Fitting a minibinder to a greasy, charged surface on an ATRX-like protein

A protein surface that mixes oily side chains with charged ones poses an awkward chemical problem. A binder has to cover the hydrocarbon and keep water off it, while leaving the nearby lysines and arginines either wet or suitably paired. The target here is transcriptional regulator ATRX-like isoform X2 from Dendroctonus ponderosae, possibly just one domain of it. Its site is mostly helical, with some strand and loop alongside, and the binder is a 64-residue miniprotein with three helices.

The target sequence: MIGANNRFVHLLLKVLICKNCYHFNTSGEFKKDEDGSELYCRWCGQGGQVLCCSSCEFVFCKRCIKNNFGVKKFKEIRNSDDWSCFRCHPEQLSSLRASCAEFMEYYRTELAYKMIRLFL

The starting binder: QEEDIAEAIMMLSEDEIIMIINLFYYYENGEQEGDDEDDEERERIRNRLEAIIRRLMRFLQRAQ

Folding the sequences together gives this model.
Amino acid sequence: MIGANNRFVHLLLKVLICKNCYHFNTSGEFKKDEDGSELYCRWCGQGGQVLCCSSCEFVFCKRCIKNNFGVKKFKEIRNSDDWSCFRCHPEQLSSLRASCAEFMEYYRTELAYKMIRLFL
Amino acid sequence: QEEDIAEAIMMLSEDEIIMIINLFYYYENGEQEGDDEDDEERERIRNRLEAIIRRLMRFLQRAQ
Repeated sequence: MIGANNRFVHLLLKVLICKNCYHFNTSGEFKKDEDGSELYCRWCGQGGQVLCCSSCEFVFCKRCIKNNFGVKKFKEIRNSDDWSCFRCHPEQLSSLRASCAEFMEYYRTELAYKMIRLFL
Repeated sequence: QEEDIAEAIMMLSEDEIIMIINLFYYYENGEQEGDDEDDEERERIRNRLEAIIRRLMRFLQRAQ
């Protein structure tokens, strides 16, 4: 999930994600539990061990939280009674969004060349 | 020409650049799989990219 494969931008979270994460987020597979919580991690689309937002229907898996924030942050969230997720409180993403913004600015400088080569 | 295209690209909104990044990356990396279903998806993506480019070119003409 890290490195050269994280060149897609998550449409909602505005962070860099891998190809598989992008595929899930564009596939339309957003089934919900009977209690209204989503079944699959909103970051990567995988099921398994998820942490539920206390404010909305989104869930986020253990792996995504560990990989993007580390084990210490994961334990803080797991031990919290009342965690609001990255949609509800996006300030938790500030460092990751800054990295994504830098990538997007770089991409703008390369995009004219890509368009010329492909379409003009 | 190239300067006009670069100028228009710098005027894209954040959401517009995000969509273009994802579509281009997906288009470029999808060529090597060779699956028939992938061919249809790649053509759909190409059509979306062309529509974006045409809109950018019209926007440039209006700015002149």

All the structures and effects described here come from a prediction model, with nothing measured, so real binding may differ.

In the starting model, the binder's first helix lies along the target's helical stretch from R108 to I116. Its second helix reaches from the target's F8, V9 and K14 across to K114 and L118, and its third meets the target's M115 and F119. Each variant carries one mutation and is compared with the template, meaning the best design so far.

E2A, at the tip of the binder's first helix, ranks about the same as the starting design. The glutamate rests against the target's I116, whereas the model cannot place the alanine with any certainty. That contact seems to contribute little, and the template stays as it is.

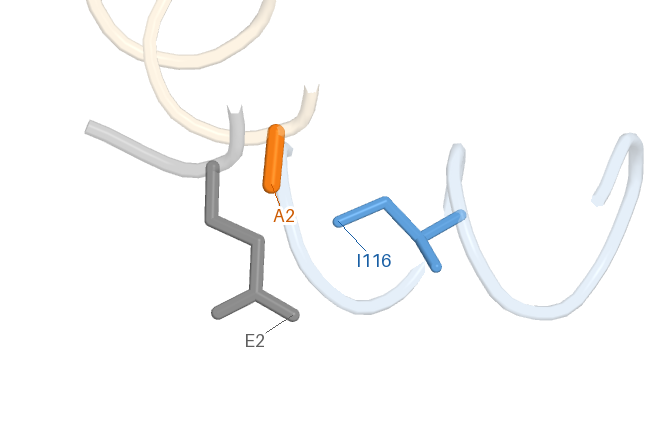
The binder's E2A mutation beside the target's I116, with the old side chain in gray, the new one in orange and target residues in blue. Dashes in these pictures mark polar contacts in a single prediction; the discussion ignores those that don't recur across predictions.

I53W, in the third helix, ranks better. The isoleucine sits against the target's M115 and F119, and the tryptophan keeps both while extending to L120. Elsewhere, the binder's M10 gains a backbone hydrogen bond to the target's R108, and its I21 picks up the target's V9. The likeliest reading is that a broad indole ring covers this hydrophobic patch more fully than a compact branched chain can. This variant becomes the template.

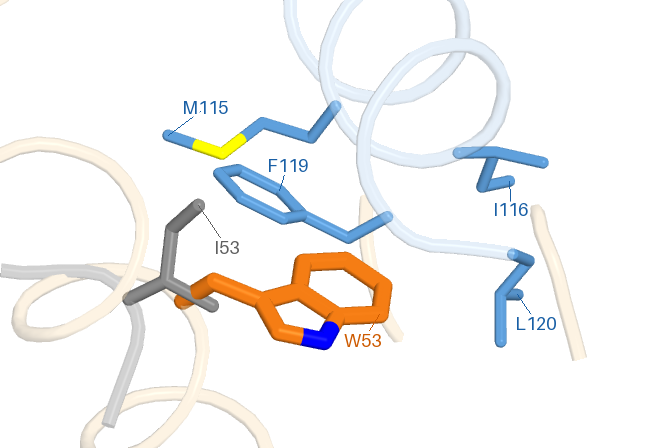
I53W shown with the target's M115, I116, F119 and L120.

With I5M, in the first helix, the predicted effect is neutral. In the template the isoleucine touches the target's A112 and I116. Methionine holds on to A112 only, and the backbone hydrogen bond from the binder's M10 to the target's R108 disappears. Neither loss shows in the ranking, which suggests some slack at this end of the interface. Isoleucine stays.

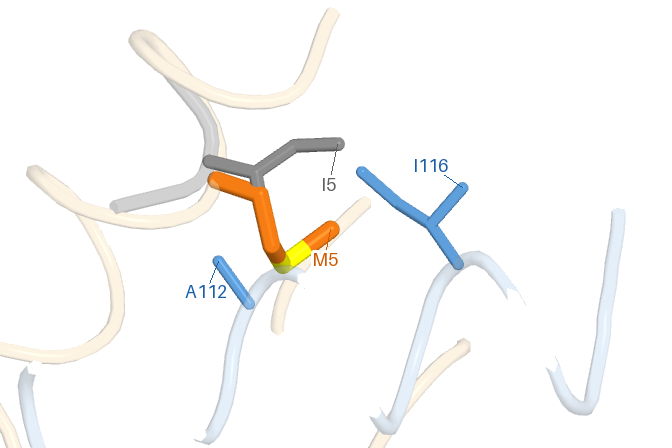
I5M next to the target's A112 and I116.

N22E, in the middle of the second helix, ranks far better. The asparagine lies against the target's F8 and Y22 and forms a hydrogen bond to the backbone of its V9. The glutamate keeps both aromatic neighbours but makes its hydrogen bond with the target's Y22 instead. Glutamate is a carbon longer, its carboxylate is a good acceptor for a tyrosine hydroxyl, and it generally suits a helix better than asparagine does. Any of these could contribute.

The surroundings shift as well. The binder's E14 settles against the target's K14 and its Y25 against K19, while its I21 loses touch with the target's V9 and M104, and the M10 hydrogen bond to R108 goes. The large gain may therefore reflect a reseating of the helix as much as the new hydrogen bond. The template now carries I53W+N22E.

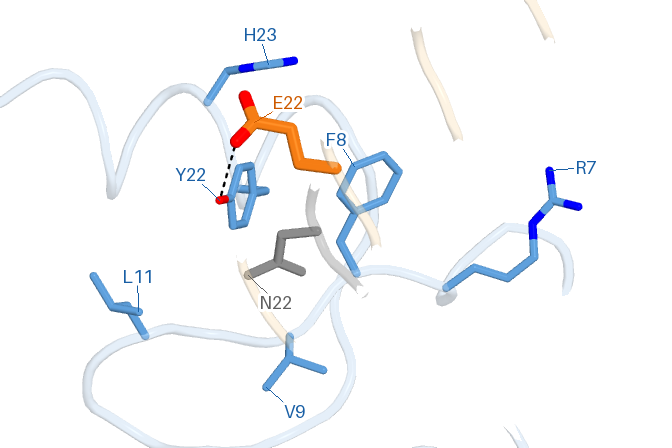
N22E among the target's R7, F8, V9, L11, Y22 and H23.

E2A, made on this new template, leaves the ranking essentially unchanged. Here the glutamate leans on the target's Y113 and I116, and the alanine only grazes A112 and I116. Shortening this side chain has made no clear difference in either background, so it is probably peripheral. The mutation is not kept.

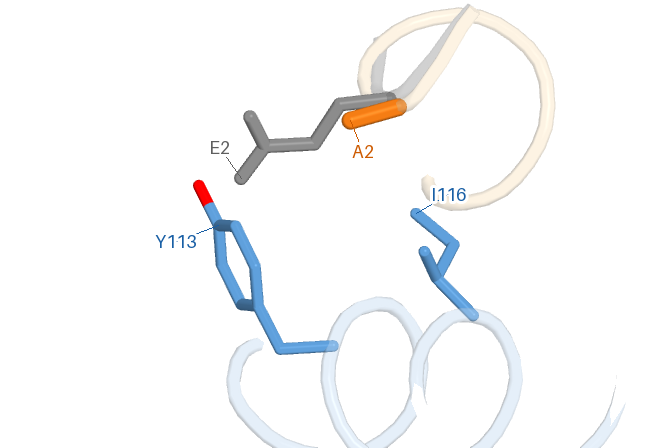
E2A with the target's Y113 and I116.

For L12Y, in the loop between the first two helices, the predicted effect is negative. The leucine's contact with the target is a backbone hydrogen bond to R108. Tyrosine preserves it and adds a contact with the target's L111, but the binder's I52 comes away from the target's M115. Perhaps the larger, more polar side chain fits poorly where the binder's helices come together and nudges the third one. An added contact is no guarantee of a better design, and leucine remains.

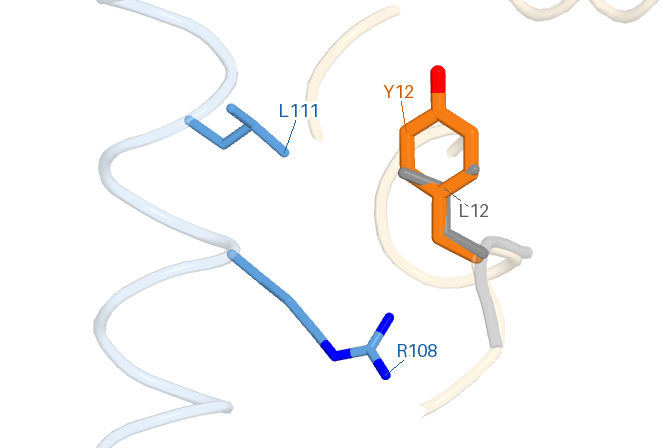
L12Y alongside the target's R108 and L111.

I9V, in the first helix, ranks level with the template. Both side chains nestle against the target's R108, L111 and A112, and both residues make the backbone hydrogen bond to R108. Valine is isoleucine minus one carbon, and that carbon appears dispensable here. With nothing gained, the template keeps isoleucine.

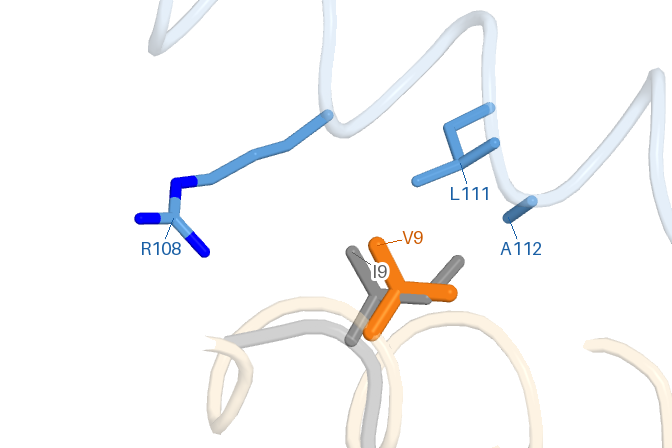
I9V against the target's R108, L111 and A112.

I21E, in the second helix, ranks far worse. The isoleucine lies on the target's aromatic F103 and Y107. Glutamate still touches them and even forms a salt bridge with the target's R7, but neighbouring contacts give way: the binder's E14 and I18 both leave the target's K14, and its I17 leaves M104. Putting a carboxylate in a hydrophobic spot means stripping water from a charge, and the salt bridge presumably cannot repay that cost. Glutamate thus has opposite effects at adjacent binder positions, probably because at 22 it can pair with a tyrosine while at 21 it displaces a greasy contact. The mutation is dropped.

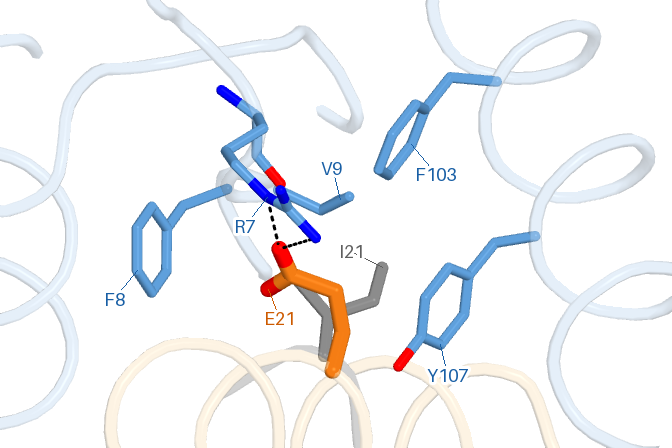
I21E surrounded by the target's R7, F8, V9, F103 and Y107.

E28T, toward the end of the second helix, has a negative predicted effect. The glutamate forms a salt bridge with the target's K114, whereas threonine, short and uncharged, finds no lasting partner on the target. The binder's E14 also slips off the target's K14. Losing the charge pair is the simplest explanation, though threonine's weaker liking for helices could add to it. The template retains E28.

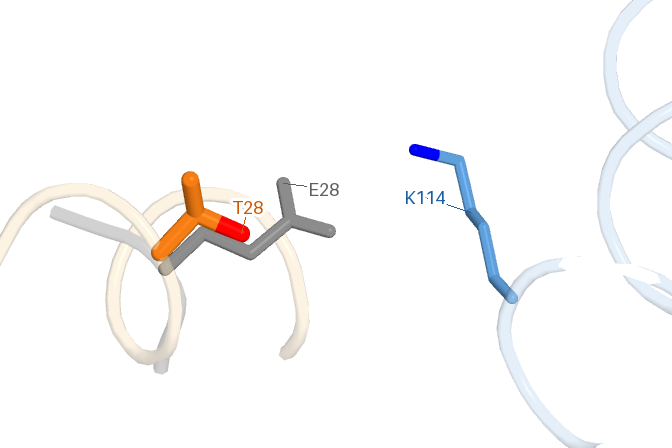
E28T near the target's K114.

I5M, made on the I53W+N22E template, shows no clear change in rank. This time the methionine reaches both the target's A112 and I116, just as the isoleucine does. A branched hydrophobic chain and a flexible one seem to serve equally well on this patch, and the template is unchanged.

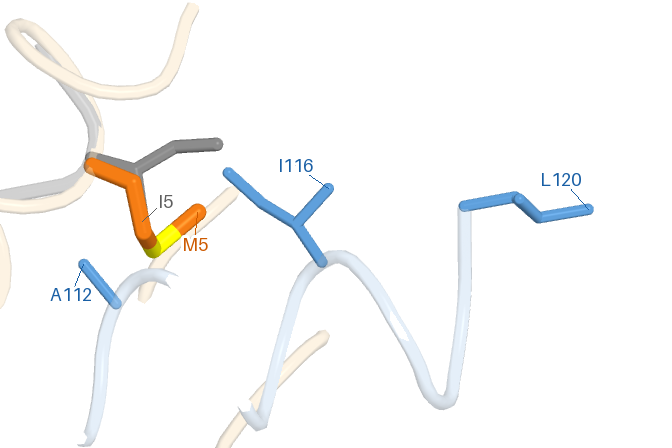
I5M with the target's A112, I116 and L120.

The predicted effect of A6F, also in the first helix, is neutral. Alanine only brushes the target's A112, while phenylalanine spreads over T109, A112 and Y113. The contacts do not explain why this extra coverage brings no benefit, when a larger aromatic ring at binder position 53 does. Alanine stays in place.

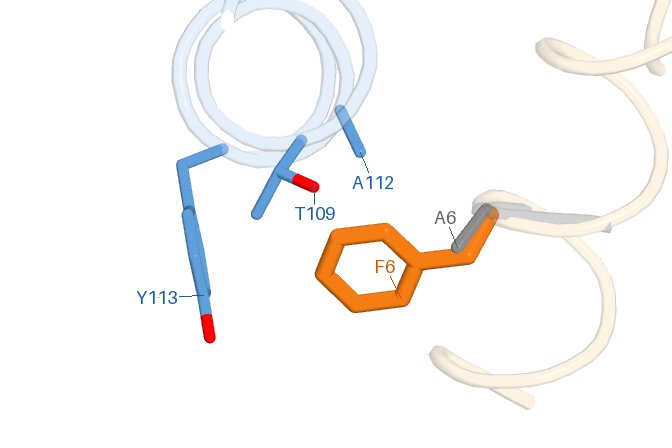
A6F beside the target's T109, A112 and Y113.

E40P, in the third helix, ranks about even with the template. Neither glutamate nor proline has a persistent contact with the target. Proline often disrupts a helix, but it may be tolerated here because the position comes well before the part of the helix that meets the target. It is not carried forward.

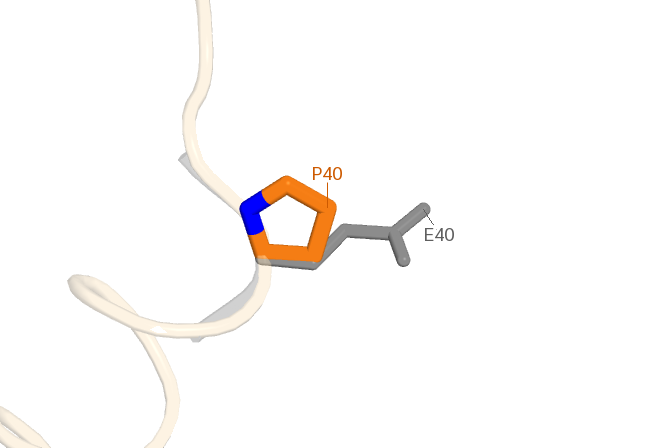
E40P, with no target residue near enough to be drawn.

M10A, late in the first helix, makes no real difference to the ranking. Methionine lies along the target's R108, and alanine is left with only a glancing touch. The binder's I9, L12 and I17 also engage that arginine, which may make the methionine redundant. The template is left alone.

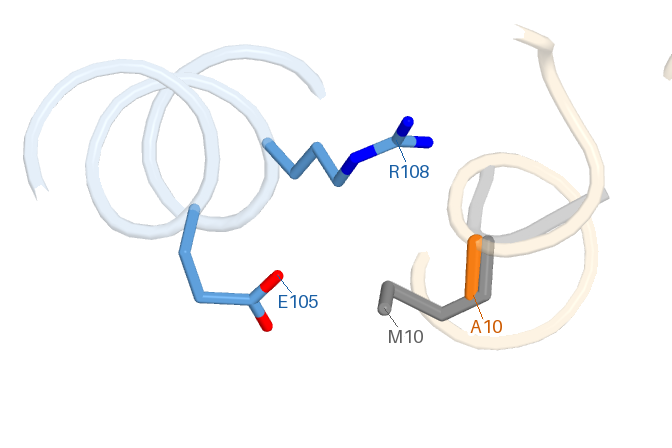
M10A with the target's E105 and R108.

L12R, back in the connecting loop, ranks worse. Arginine keeps the leucine's backbone hydrogen bond to the target's R108, so the contacts do not account for the drop. A positive charge close to R108 could be unwelcome, but that would not explain the tyrosine result. An inference that fits both is that this position prefers a moderately sized, purely hydrophobic side chain, perhaps to support the binder's own fold. Leucine is retained.

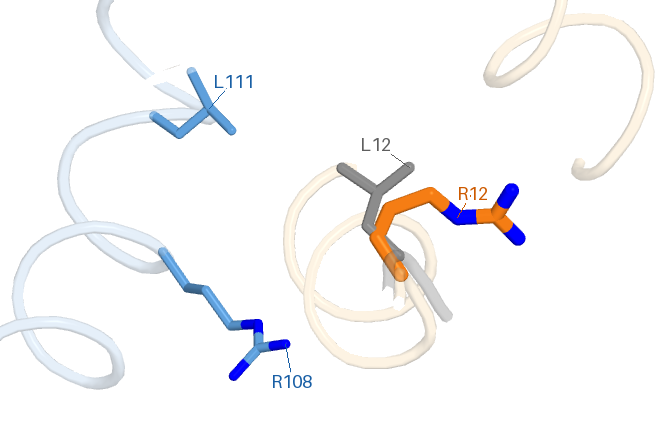
L12R next to the target's R108 and L111.

I17V, in the second helix, ranks much as the template does. Isoleucine spans the target's M104 and R108, and the shorter valine reaches only R108. The binder's E14 also touches M104 in the template, which might cushion the loss. The mutation is not adopted.

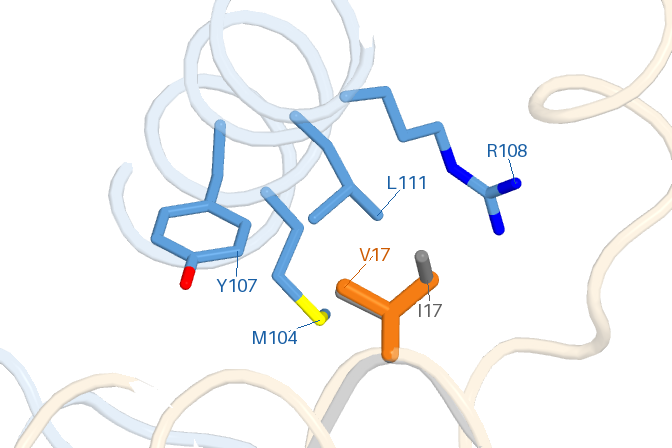
I17V among the target's M104, Y107, R108 and L111.

With A6V in the first helix, the predicted effect is again neutral. Valine, like alanine, just skims the target's A112. Small, branched and aromatic side chains all rank alike here, so this position seems to have little say in the interface. The template keeps its alanine.

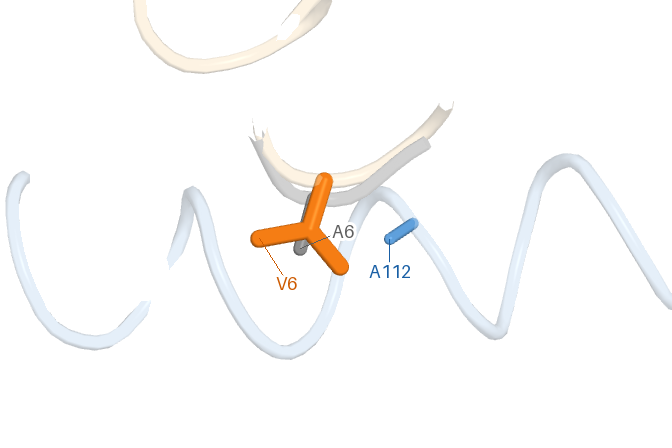
A6V close to the target's A112.

I18V, in the second helix, ranks on a par with the template and is not kept. Isoleucine contacts the target's V9, L11 and K14. Valine keeps V9 and L11 but gives up K14, and the binder's E14 loses its contact with that lysine too. Since this costs nothing evident, the loss of the same contacts is unlikely to be the main reason that I21E or E28T ranks worse.

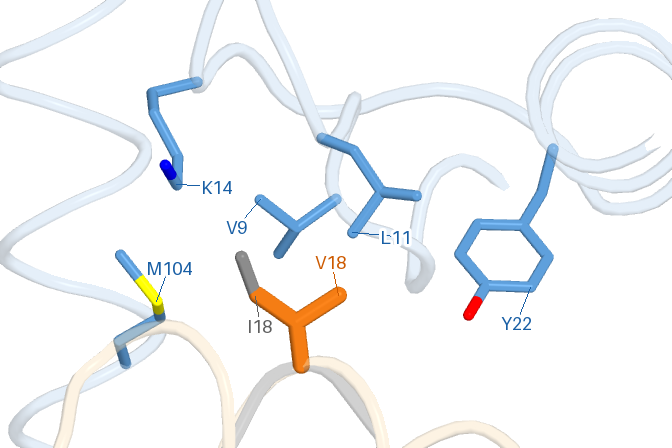
I18V with the target's V9, L11, K14, Y22 and M104.

The best design overall is I53W+N22E. It ranks far better than the starting binder, and its interface is predicted with confidence.

The final sequence: QEEDIAEAIMMLSEDEIIMIIELFYYYENGEQEGDDEDDEERERIRNRLEAIWRRLMRFLQRAQ

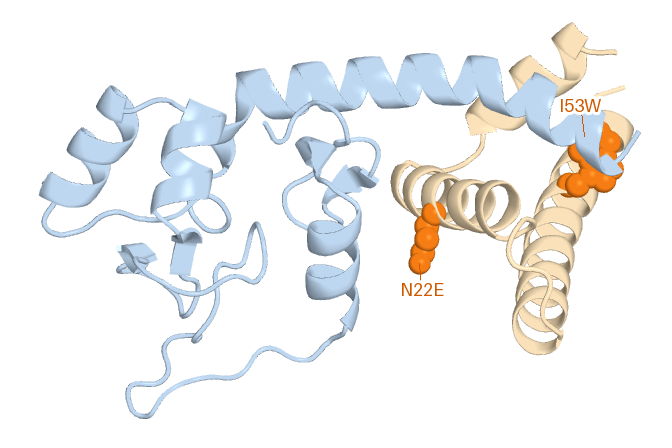
The final complex, with the target in pale blue, the binder in pale orange and the side chains that differ from the start as orange spheres.

For this target, the predictions favor a hydrophobic centre with well-placed acidic residues beside it. In the binder's second helix, that means an oily side chain such as isoleucine at 21 against the target's F103 and Y107, a glutamate at 22 to hydrogen bond with the target's Y22, and another at 28 to pair with K114. In the third helix they favor a large aromatic at 53, covering the target's M115, F119 and L120, and in the loop they favor leucine at 12. The binder's F24, which meets the target's L111, K114, M115 and L118, and its D15, paired with the target's K14, also belong to the modelled interface, although no variant tests them.

There is more freedom elsewhere. Binder positions 9, 17 and 18 each accept valine, position 5 accepts methionine, and positions 2, 6, 10 and 40 are indifferent to the mutations tried. What the predictions argue against is a negative charge at 21, even one that finds a salt bridge, giving up the acid at 28, and a bulkier, more polar side chain at 12.